# Nanobody variants against nicotine blue oxidoreductase

The target was nicotine blue oxidoreductase (nboR) from Paenarthrobacter nicotinovorans.

Target sequence: MGDTDLPCVTGVLLAAGAGKRLGRGPKALLPYRGRTLVEDAAETMLVGGCHEVVIVLGANAQAVCARANLEPYRIVVNHDWSSGMGSSYLAGDAAAHTKNHILVALVDQPGLSVTTVGRLLVSHRPGRISSAAYSSLDSPRVLRRGHPMVIDAGLRPAVASTVSGDAGARVFLRQKPWLVDLIDCSDESTGEDVDTVEQMYRLL

Starting nanobody, numbered sequentially: EVQLLESGGGEVQPGGSLRLSCAASGFTFSSYAISWYRQAPGKQREWVSEITSWGSTPYAESVKGRFTISRDNAKNTLYLQMSSLRAEDTAVYYCAREDMRKHWFTDYFDIWGQGTLVTVKP

Here is the predicted structure of the unmutated complex.
């Protein structure tokens, strides 16, 4: 069977946060689907079609590396994690080969699936951003941009130039919404994160 | 109580100017990115501009060169100076606080103002 030529994509998994509001230690180490969140997400990205996965750690890097099996992946420690999530994005972007697209995911958004990753990679068009998008029961006809999202290699410098503090890539997305393809992934996940004790049920 | 309160709207002729204000209370204003949005009758809300917690001021393409966002952290107030106004700028203008800790690639706002109406006469 002939393979479809998928683009070369570096998965960038943002996992630098301290998890303070949850009170259960680093979110990267929370149990999920038989492993830690970080292990589950990184494996899903790799199996889903990323050529490699870069994991960006921060506040709890030493504990995460000691307690999770991350040997298949590249680790980047963002020493500026406290300045905001933008610095973690830039660290992961800088670690990815300049010719690769990047697929960006957040460790605190459970429910990432191999199907979602594969759908984004197959749907990706040159010069664009492919964003997983989700709807809710309250607004079932409205898709909201979420994660993961694929940023075309050609757009990476422009996106990076808009990143500051806690902004991440949202400034670019707001300035150039016509470059974003929304890919409906509501069948796979709600797209919601785990940030508080009340939200822990999302890991079951 | 966390609040955002817009003011400064009104009627103006094409080519005219207005300055909108957004008074913030109940939170550490300087720590948040704050955005202006607008909604014309029958249309979806449209992002206009943002001022980030570190001072960057990006604009939507439709308003670049005509609108200027600024903040006064001592007064907990966000401003939008609008000039060269056009009929298509007629809308209710809202300020919104960005929840940057949860969804930094998405448009997630946890606090919105009630809006102020700007009408540019045809």
């Amino acid at each position: 069977m002939g393979d479809t030529d998928l683009p070369c994509v570096t998965g960038v998994l943002l996992a630098a946060g301290a998890g303070k509001r949850l009170g259960r230690g680093p979110k990267a180490l929370l149990p999920y689907r038989g492993r830690t969140l970080v292990e589950d997400a990184a494996e899903t990205m790799l199996v889903g079609g990323c050529h490699e996965v870069v994991i960006v750690l921060g506040a709890n890097a030493q504990a995460v590396c000691a307690r999770a099996n991350l040997e298949p992946y590249r680790i980047v420690v963002n020493h500026d994690w406290s300045s905001g999530m933008g610095s973690s994005y830039l660290a992961g972007d800088a670690a990815a080969h300049t010719k690769n697209h990047i697929l960006v995911a957040l460790v605190d958004q459970p429910g990432l699936s191999v199907t979602t990753v594969g759908r984004l990679l197959v749907s990706h068009r040159p010069g664009r951003i492919s964003s997983a998008a989700y709807s809710s029961l309250d607004s079932p006809r409205v898709l909201r941009r979420g994660h993961p999202m694929v940023i075309d290699a050609g757009l990476r410098p422009a996106v990076a130039s808009t990143v500051s503090g806690d902004a991440g890539a949202r400034v670019f997305l707001r300035q150039k919404p016509w470059l974003v393809d929304l890919i409906d992934c509501s069948d796979e996940s709600t797209g919601e994160d785990v940030d508080t004790v009340e939200q822990m049920y999302r890991l079951l | 109580e966390v609040q955002l309160l817009e003011s400064g709207g009104g009627e103006v002729q094409p080519g005219g100017s207005l300055r909108l204000s957004c008074a913030a209370s109940g939170f550490t204003f300087s720590s948040y990115a704050i955005s202006w949005y607008r909604q014309a009758p029958g249309k979806q809300r449209e992002w206009v501009s943002e001022i980030t917690s570190w001072g960057s001021t990006p604009y939507a393409e439709s308003v670049k060169g005509r609108f200027t966002i600024s903040r006064d952290n001592a007064k907990n107030t966000l401003y939008l100076q609008m000039s060269s106004l056009r009929a298509e700028d007629t809308a209710v203008y809202y300020c919104a606080r960005e929840d940057m800790r949860k969804h930094w690639f998405t448009d997630y706002f946890d606090i919105w103002g009630q809006g102020t109406l700007v009408t540019v006469k045809p």

All structures and outcomes described here were computed, and none came from measurement.

## Thr52→Gly, Trp54→Thr and Glu98→Gln

Combining Thr52→Gly and Trp54→Thr in CDR2 with Glu98→Gln in CDR3 decreased predicted affinity. In the starting design, Trp54 lay against target Gly165, and Glu98 formed salt bridges with target Arg170 and Arg174. The variant could not be placed reliably, so loss of that charge was only a plausible cause. The starting design remained the template.

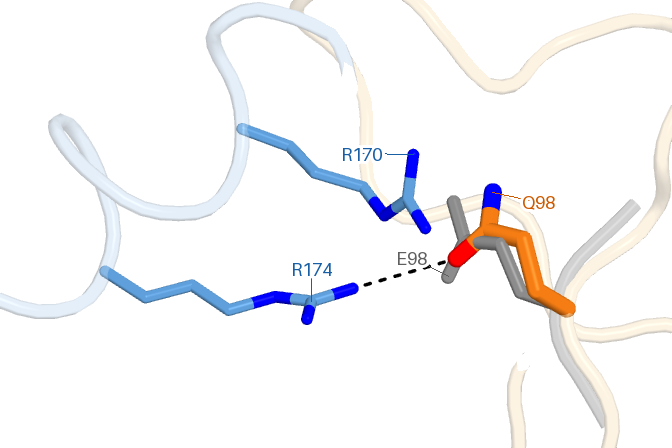
Glu98→Gln beside target Arg170 and Arg174, with the old side chain gray, the new one orange and target residues blue. These views use one predicted model apiece and draw its polar contacts as dashes; the discussion ignores those that don't recur across predictions.

## Ser35→Asp, Glu50→Trp and Thr52→Ala

Predicted affinity was essentially unchanged by Ser35→Asp in CDR1 with Glu50→Trp and Thr52→Ala in CDR2. Position 50 traded salt bridges to target Arg170 and Arg174 for packing against Ala167, Val171 and Arg174. Binder Asp35 paired with Arg174, which serine had only grazed, and may have compensated. Position 52 made no stable contact either way. The template was kept.

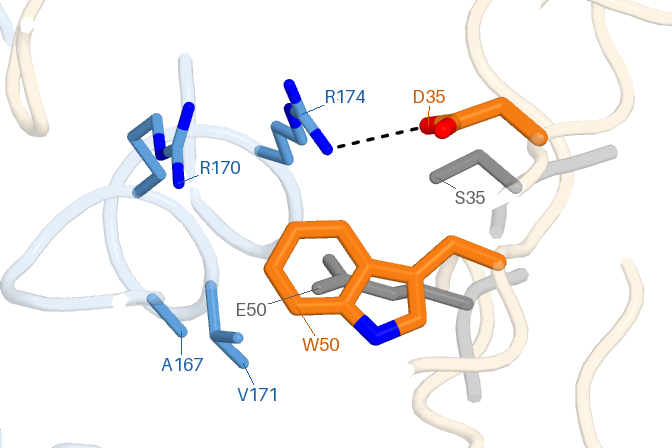
Glu50→Trp and Ser35→Asp with target Ala167, Arg170, Val171 and Arg174.

## Trp54→Leu and Thr106→Trp

With Trp54→Leu and, in CDR3, Thr106→Trp, the nanobody was predicted to bind about as well as before. Position 54 moved from target Gly165 to Asp166. The larger Trp106 retained contact with target Arg145 and Gly146 and also reached Gly191 and Glu192. The broader contact came with no net benefit, and neither mutation was adopted.

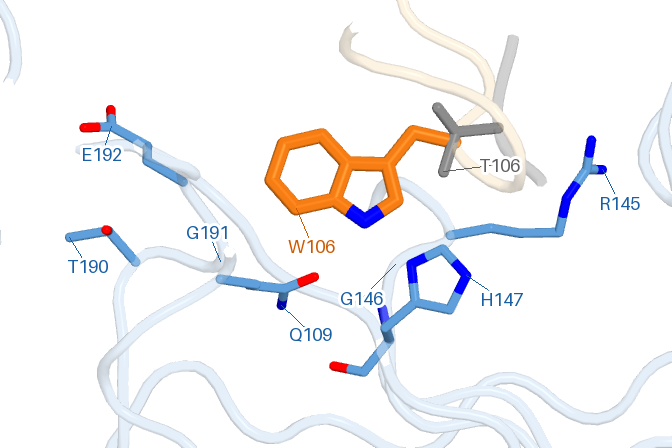
Thr106→Trp near target Arg145, Gly146, Gly191 and Glu192.

## Thr52→Ser, Arg101→Tyr and His103→Gly

Thr52→Ser with the CDR3 mutations Arg101→Tyr and His103→Gly slightly increased predicted affinity. Binder Arg101 had sat near the similarly charged target Arg21, whereas the neutral tyrosine lightly contacted target Leu106 and Asp108. Position 103 exchanged a marginal contact with target Asp193 for one with Arg170, and Ser52 brushed target Asp166. Reduced repulsion may have helped, although no mutation was isolated. This variant became the template.

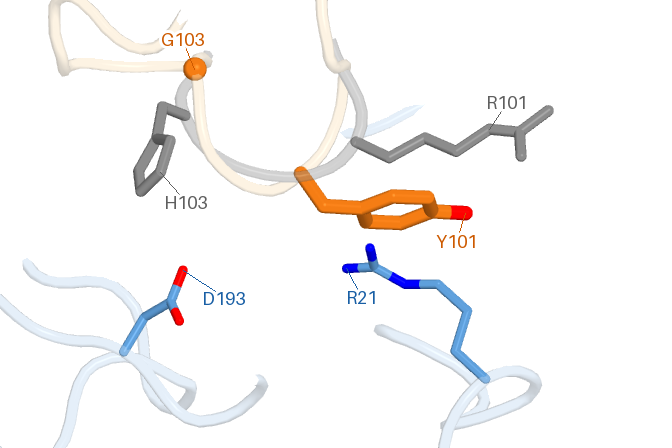
Arg101→Tyr and His103→Gly with target Arg21 and Asp193.

## Phe105→Tyr and Thr106→Ala

The CDR3 pair Phe105→Tyr and Thr106→Ala left predicted affinity about the same. Tyrosine preserved the ring's packing against the hydrophobic target strand residues Val104, Leu106 and Met149, and added a hydrogen bond to the Val104 backbone. Ala106 still met target Gly146 but no longer Arg145. These modest changes appeared to be tolerated but were not carried forward.

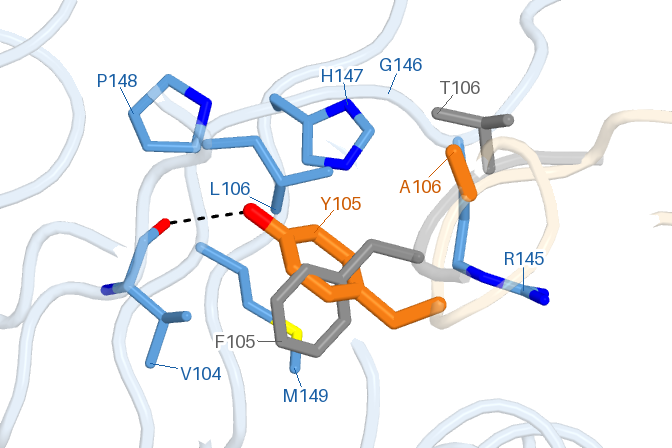
Phe105→Tyr and Thr106→Ala among target Val104, Leu106, Arg145, Gly146 and Met149.

## Lys102→Ser

The single CDR3 mutation Lys102→Ser gave a variant predicted to bind worse. Lysine had rested against target Asp193 and formed a salt bridge with Asp195. Serine hydrogen-bonded to Asp193, but the salt bridge disappeared and binder Asp99 now lay near target Asp195. A positive charge therefore seemed to suit this acidic loop, and Lys102 was retained.

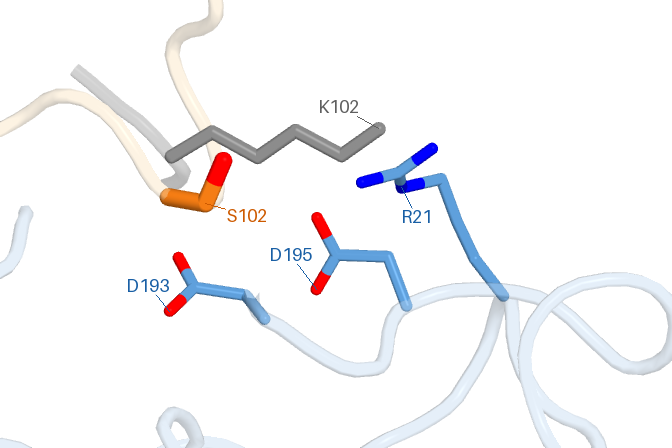
Lys102→Ser with target Arg21, Asp193 and Asp195.

## Ser52→Thr, Glu98→Met and Tyr101→Arg

Predicted affinity decreased sharply with Ser52→Thr, Glu98→Met and Tyr101→Arg. No dependable model of the complex emerged. Methionine could not reproduce the salt bridges from Glu98 to target Arg170 and Arg174, and binder Arg101 may have restored the repulsion with target Arg21. Both variants that neutralized Glu98 lacked a reliable placement, suggesting that its charge mattered, though each carried other mutations. The template stood.

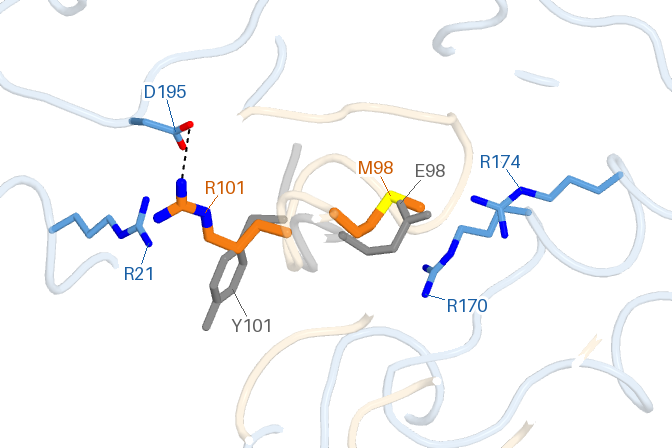
Tyr101→Arg and Glu98→Met with target Arg21, Arg170, Arg174 and Asp195.

## Pro58→Tyr and Met100→Glu

A variant carrying Pro58→Tyr in CDR2 and Met100→Glu in CDR3 was predicted to bind better. Proline had contacted only target Val171, while the longer tyrosine also covered Ala167 and hydrogen-bonded to Ser164. Position 100 left target Asp166 for Met85, where glutamate both packed and accepted a backbone hydrogen bond. Either mutation could have supplied the gain, and both entered the template.

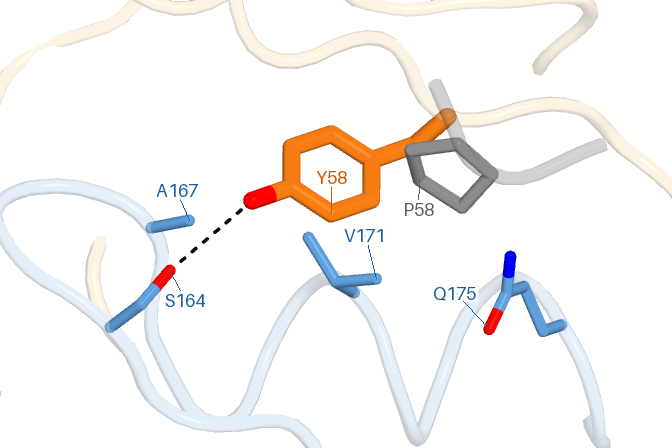
Pro58→Tyr with target Ser164, Ala167, Val171 and Gln175.

## Ser52→Asp and Tyr58→Pro

Together, Ser52→Asp and Tyr58→Pro decreased predicted affinity. Proline kept the contact with target Val171 but gave up Ser164 and Ala167. Asp52 only skirted target residues 164–167, and its charge may have been poorly suited to the neighboring Asp166. New packing against target Arg21 and Leu22 apparently did not compensate, and the template was unchanged.

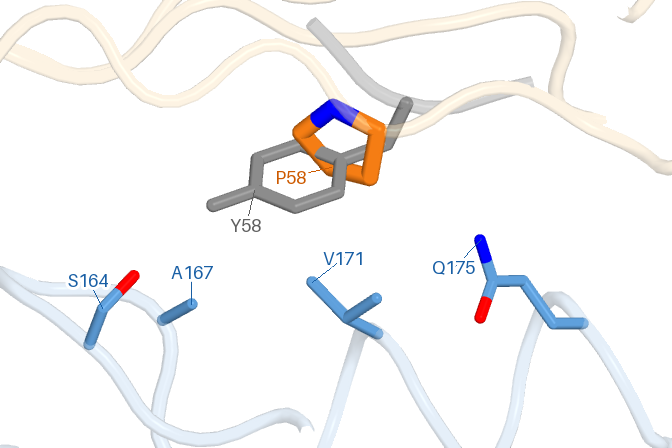
Tyr58→Pro with target Ser164, Ala167, Val171 and Gln175.

## Tyr58→Pro and Lys102→Gln

When Tyr58→Pro was paired with Lys102→Gln, the nanobody was predicted to bind far worse. Position 58 again retained only target Val171, and glutamine replaced the salt bridge to target Asp195 with a hydrogen bond. The binder also shifted, losing the backbone bond between its Trp104 and target Arg170. The result fitted a preference for positive charge at position 102, although the mutations' effects could not be separated. Neither was kept.

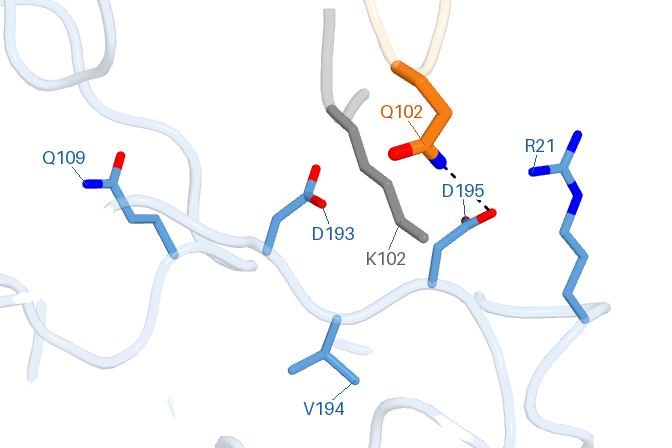
Lys102→Gln near target Asp193, Val194 and Asp195.

## Tyr58→Pro and Trp104→Met

A decrease in predicted affinity followed Tyr58→Pro with Trp104→Met in CDR3. Methionine occupied much of the tryptophan's site at target Met85, Gly86, Tyr89 and Gly168, gaining Leu14 but losing Leu106 and Ala167. Because proline again forfeited the contacts with target Ser164 and Ala167, the cost of removing the indole remained uncertain. The template kept Tyr58 and Trp104.

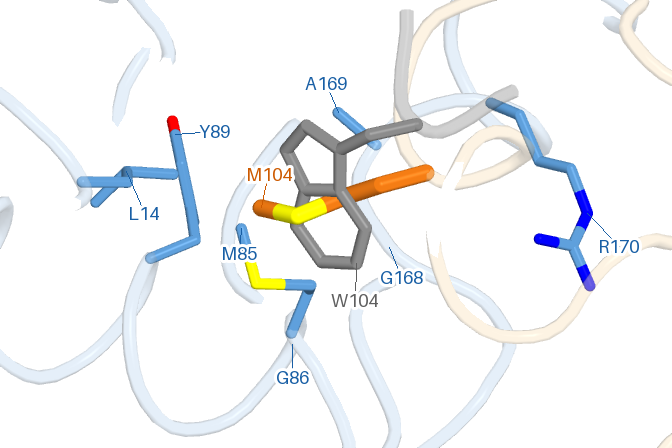
Trp104→Met among target Leu14, Met85, Gly86, Tyr89 and Gly168.

## Trp54→Asn

On its own, Trp54→Asn greatly increased predicted affinity. The bulky tryptophan had leaned on target Gly165, whereas asparagine hydrogen-bonded to Asp166. Elsewhere, binder Tyr58 bonded to the target Gly165 backbone, Glu100 gained a salt bridge with target Arg170, and Trp104 added a backbone bond to target Ala169, although some other contacts lapsed. A small hydrogen-bond donor probably suited this acidic site and let neighboring residues settle. The earlier variant with nonpolar leucine here, alongside Thr106→Trp, had shown no such gain. Asn54 joined the template.

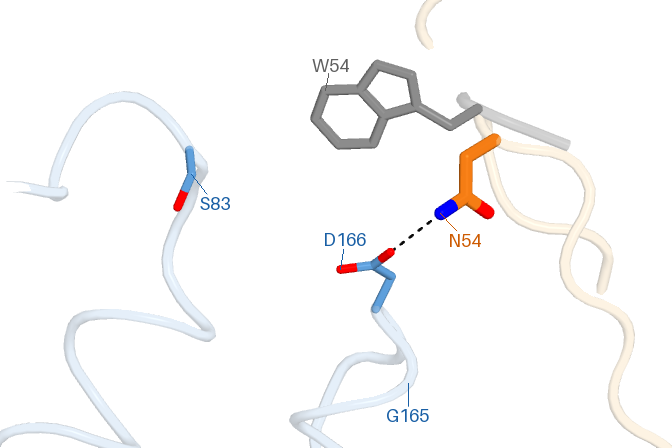
Trp54→Asn with target Ser83, Gly165 and Asp166.

## Tyr58→Lys and Phe105→Glu

The variant with Tyr58→Lys and Phe105→Glu was predicted to bind far worse. It had no well-defined position on the target, so only the old contacts were informative. Tyr58 had covered target Ala167 and Val171, and Phe105 had nestled among target Val104, Leu106, His147, Pro148 and Met149. Charged groups were probably costly against these largely nonpolar surfaces. Both mutations were discarded.

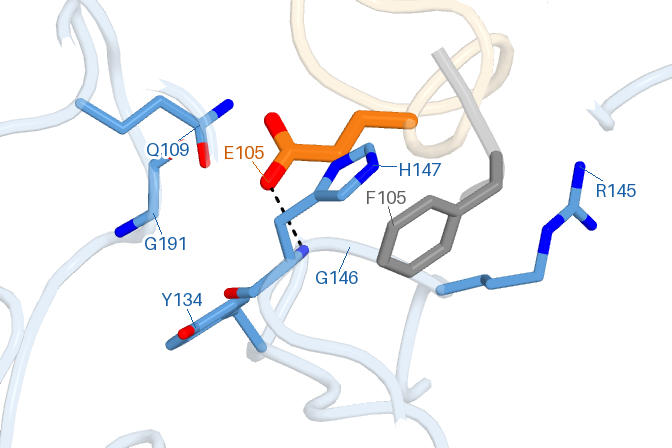
Phe105→Glu near target Arg145, Gly146 and His147, with the old binder superimposed on the new pose.

## Tyr101→Asn

Predicted affinity decreased steeply with Tyr101→Asn alone. In the template, tyrosine packed against target Met85, Leu106 and Asp108 and hydrogen-bonded to Asp108. The shorter asparagine made only glancing contacts, and the bonds from binder Asn54 and Tyr58 to target Asp166 and Gly165 also disappeared. The ring's bulk and reach thus appeared to support the interface beyond its own site. Tyr101 was retained.

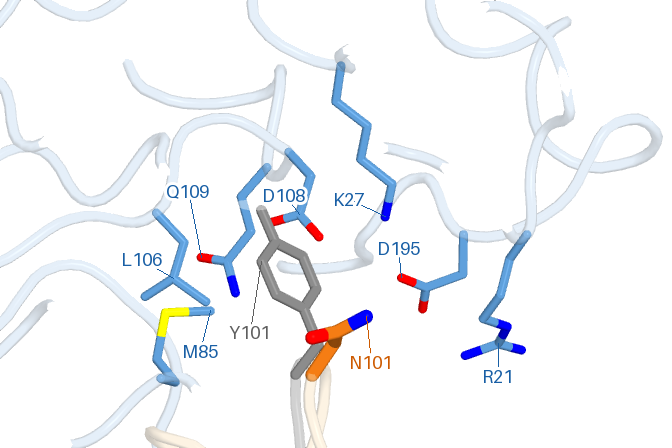
Tyr101→Asn near target Arg21, Met85, Leu106 and Asp108.

## The best design and the target's preferences

The best design carried Thr52→Ser, Trp54→Asn, Pro58→Tyr, Met100→Glu, Arg101→Tyr and His103→Gly. It was predicted to bind far better than the starting nanobody, with a confidently modelled interface.

Final sequence: EVQLLESGGGEVQPGGSLRLSCAASGFTFSSYAISWYRQAPGKQREWVSEISSNGSTYYAESVKGRFTISRDNAKNTLYLQMSSLRAEDTAVYYCAREDEYKGWFTDYFDIWGQGTLVTVKP

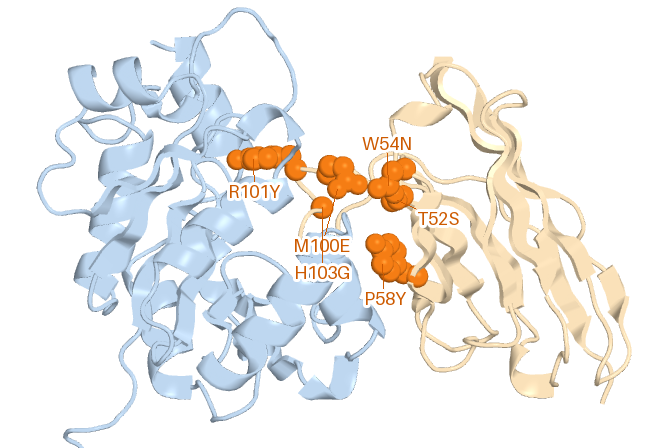
The final complex, with the target pale blue, the binder pale orange and side chains that differ from the start as orange spheres.

The predictions favored an aromatic CDR3 core: Tyr101 against target Met85, Leu106 and Asp108, Trp104 against target Met85, Gly86 and Tyr89, and phenylalanine or tyrosine at position 105 against the hydrophobic strands. Around it they favored complementary charges, with Glu50 and Glu98 facing target Arg170 and Arg174, Glu100 facing target Arg170, Asp107 facing target Arg145, and Lys102 near target Asp195. In CDR2, they favored a small polar asparagine at position 54 beside target Asp166, and tyrosine at position 58 over target Ala167 and Val171.

The clearest changes to avoid, each isolated in a variant, were Tyr101→Asn and Lys102→Ser. On the less direct evidence of combined mutations, the predictions also disfavored a neutral residue at position 98, proline at position 58, and charged replacements for the rings at positions 58 and 105.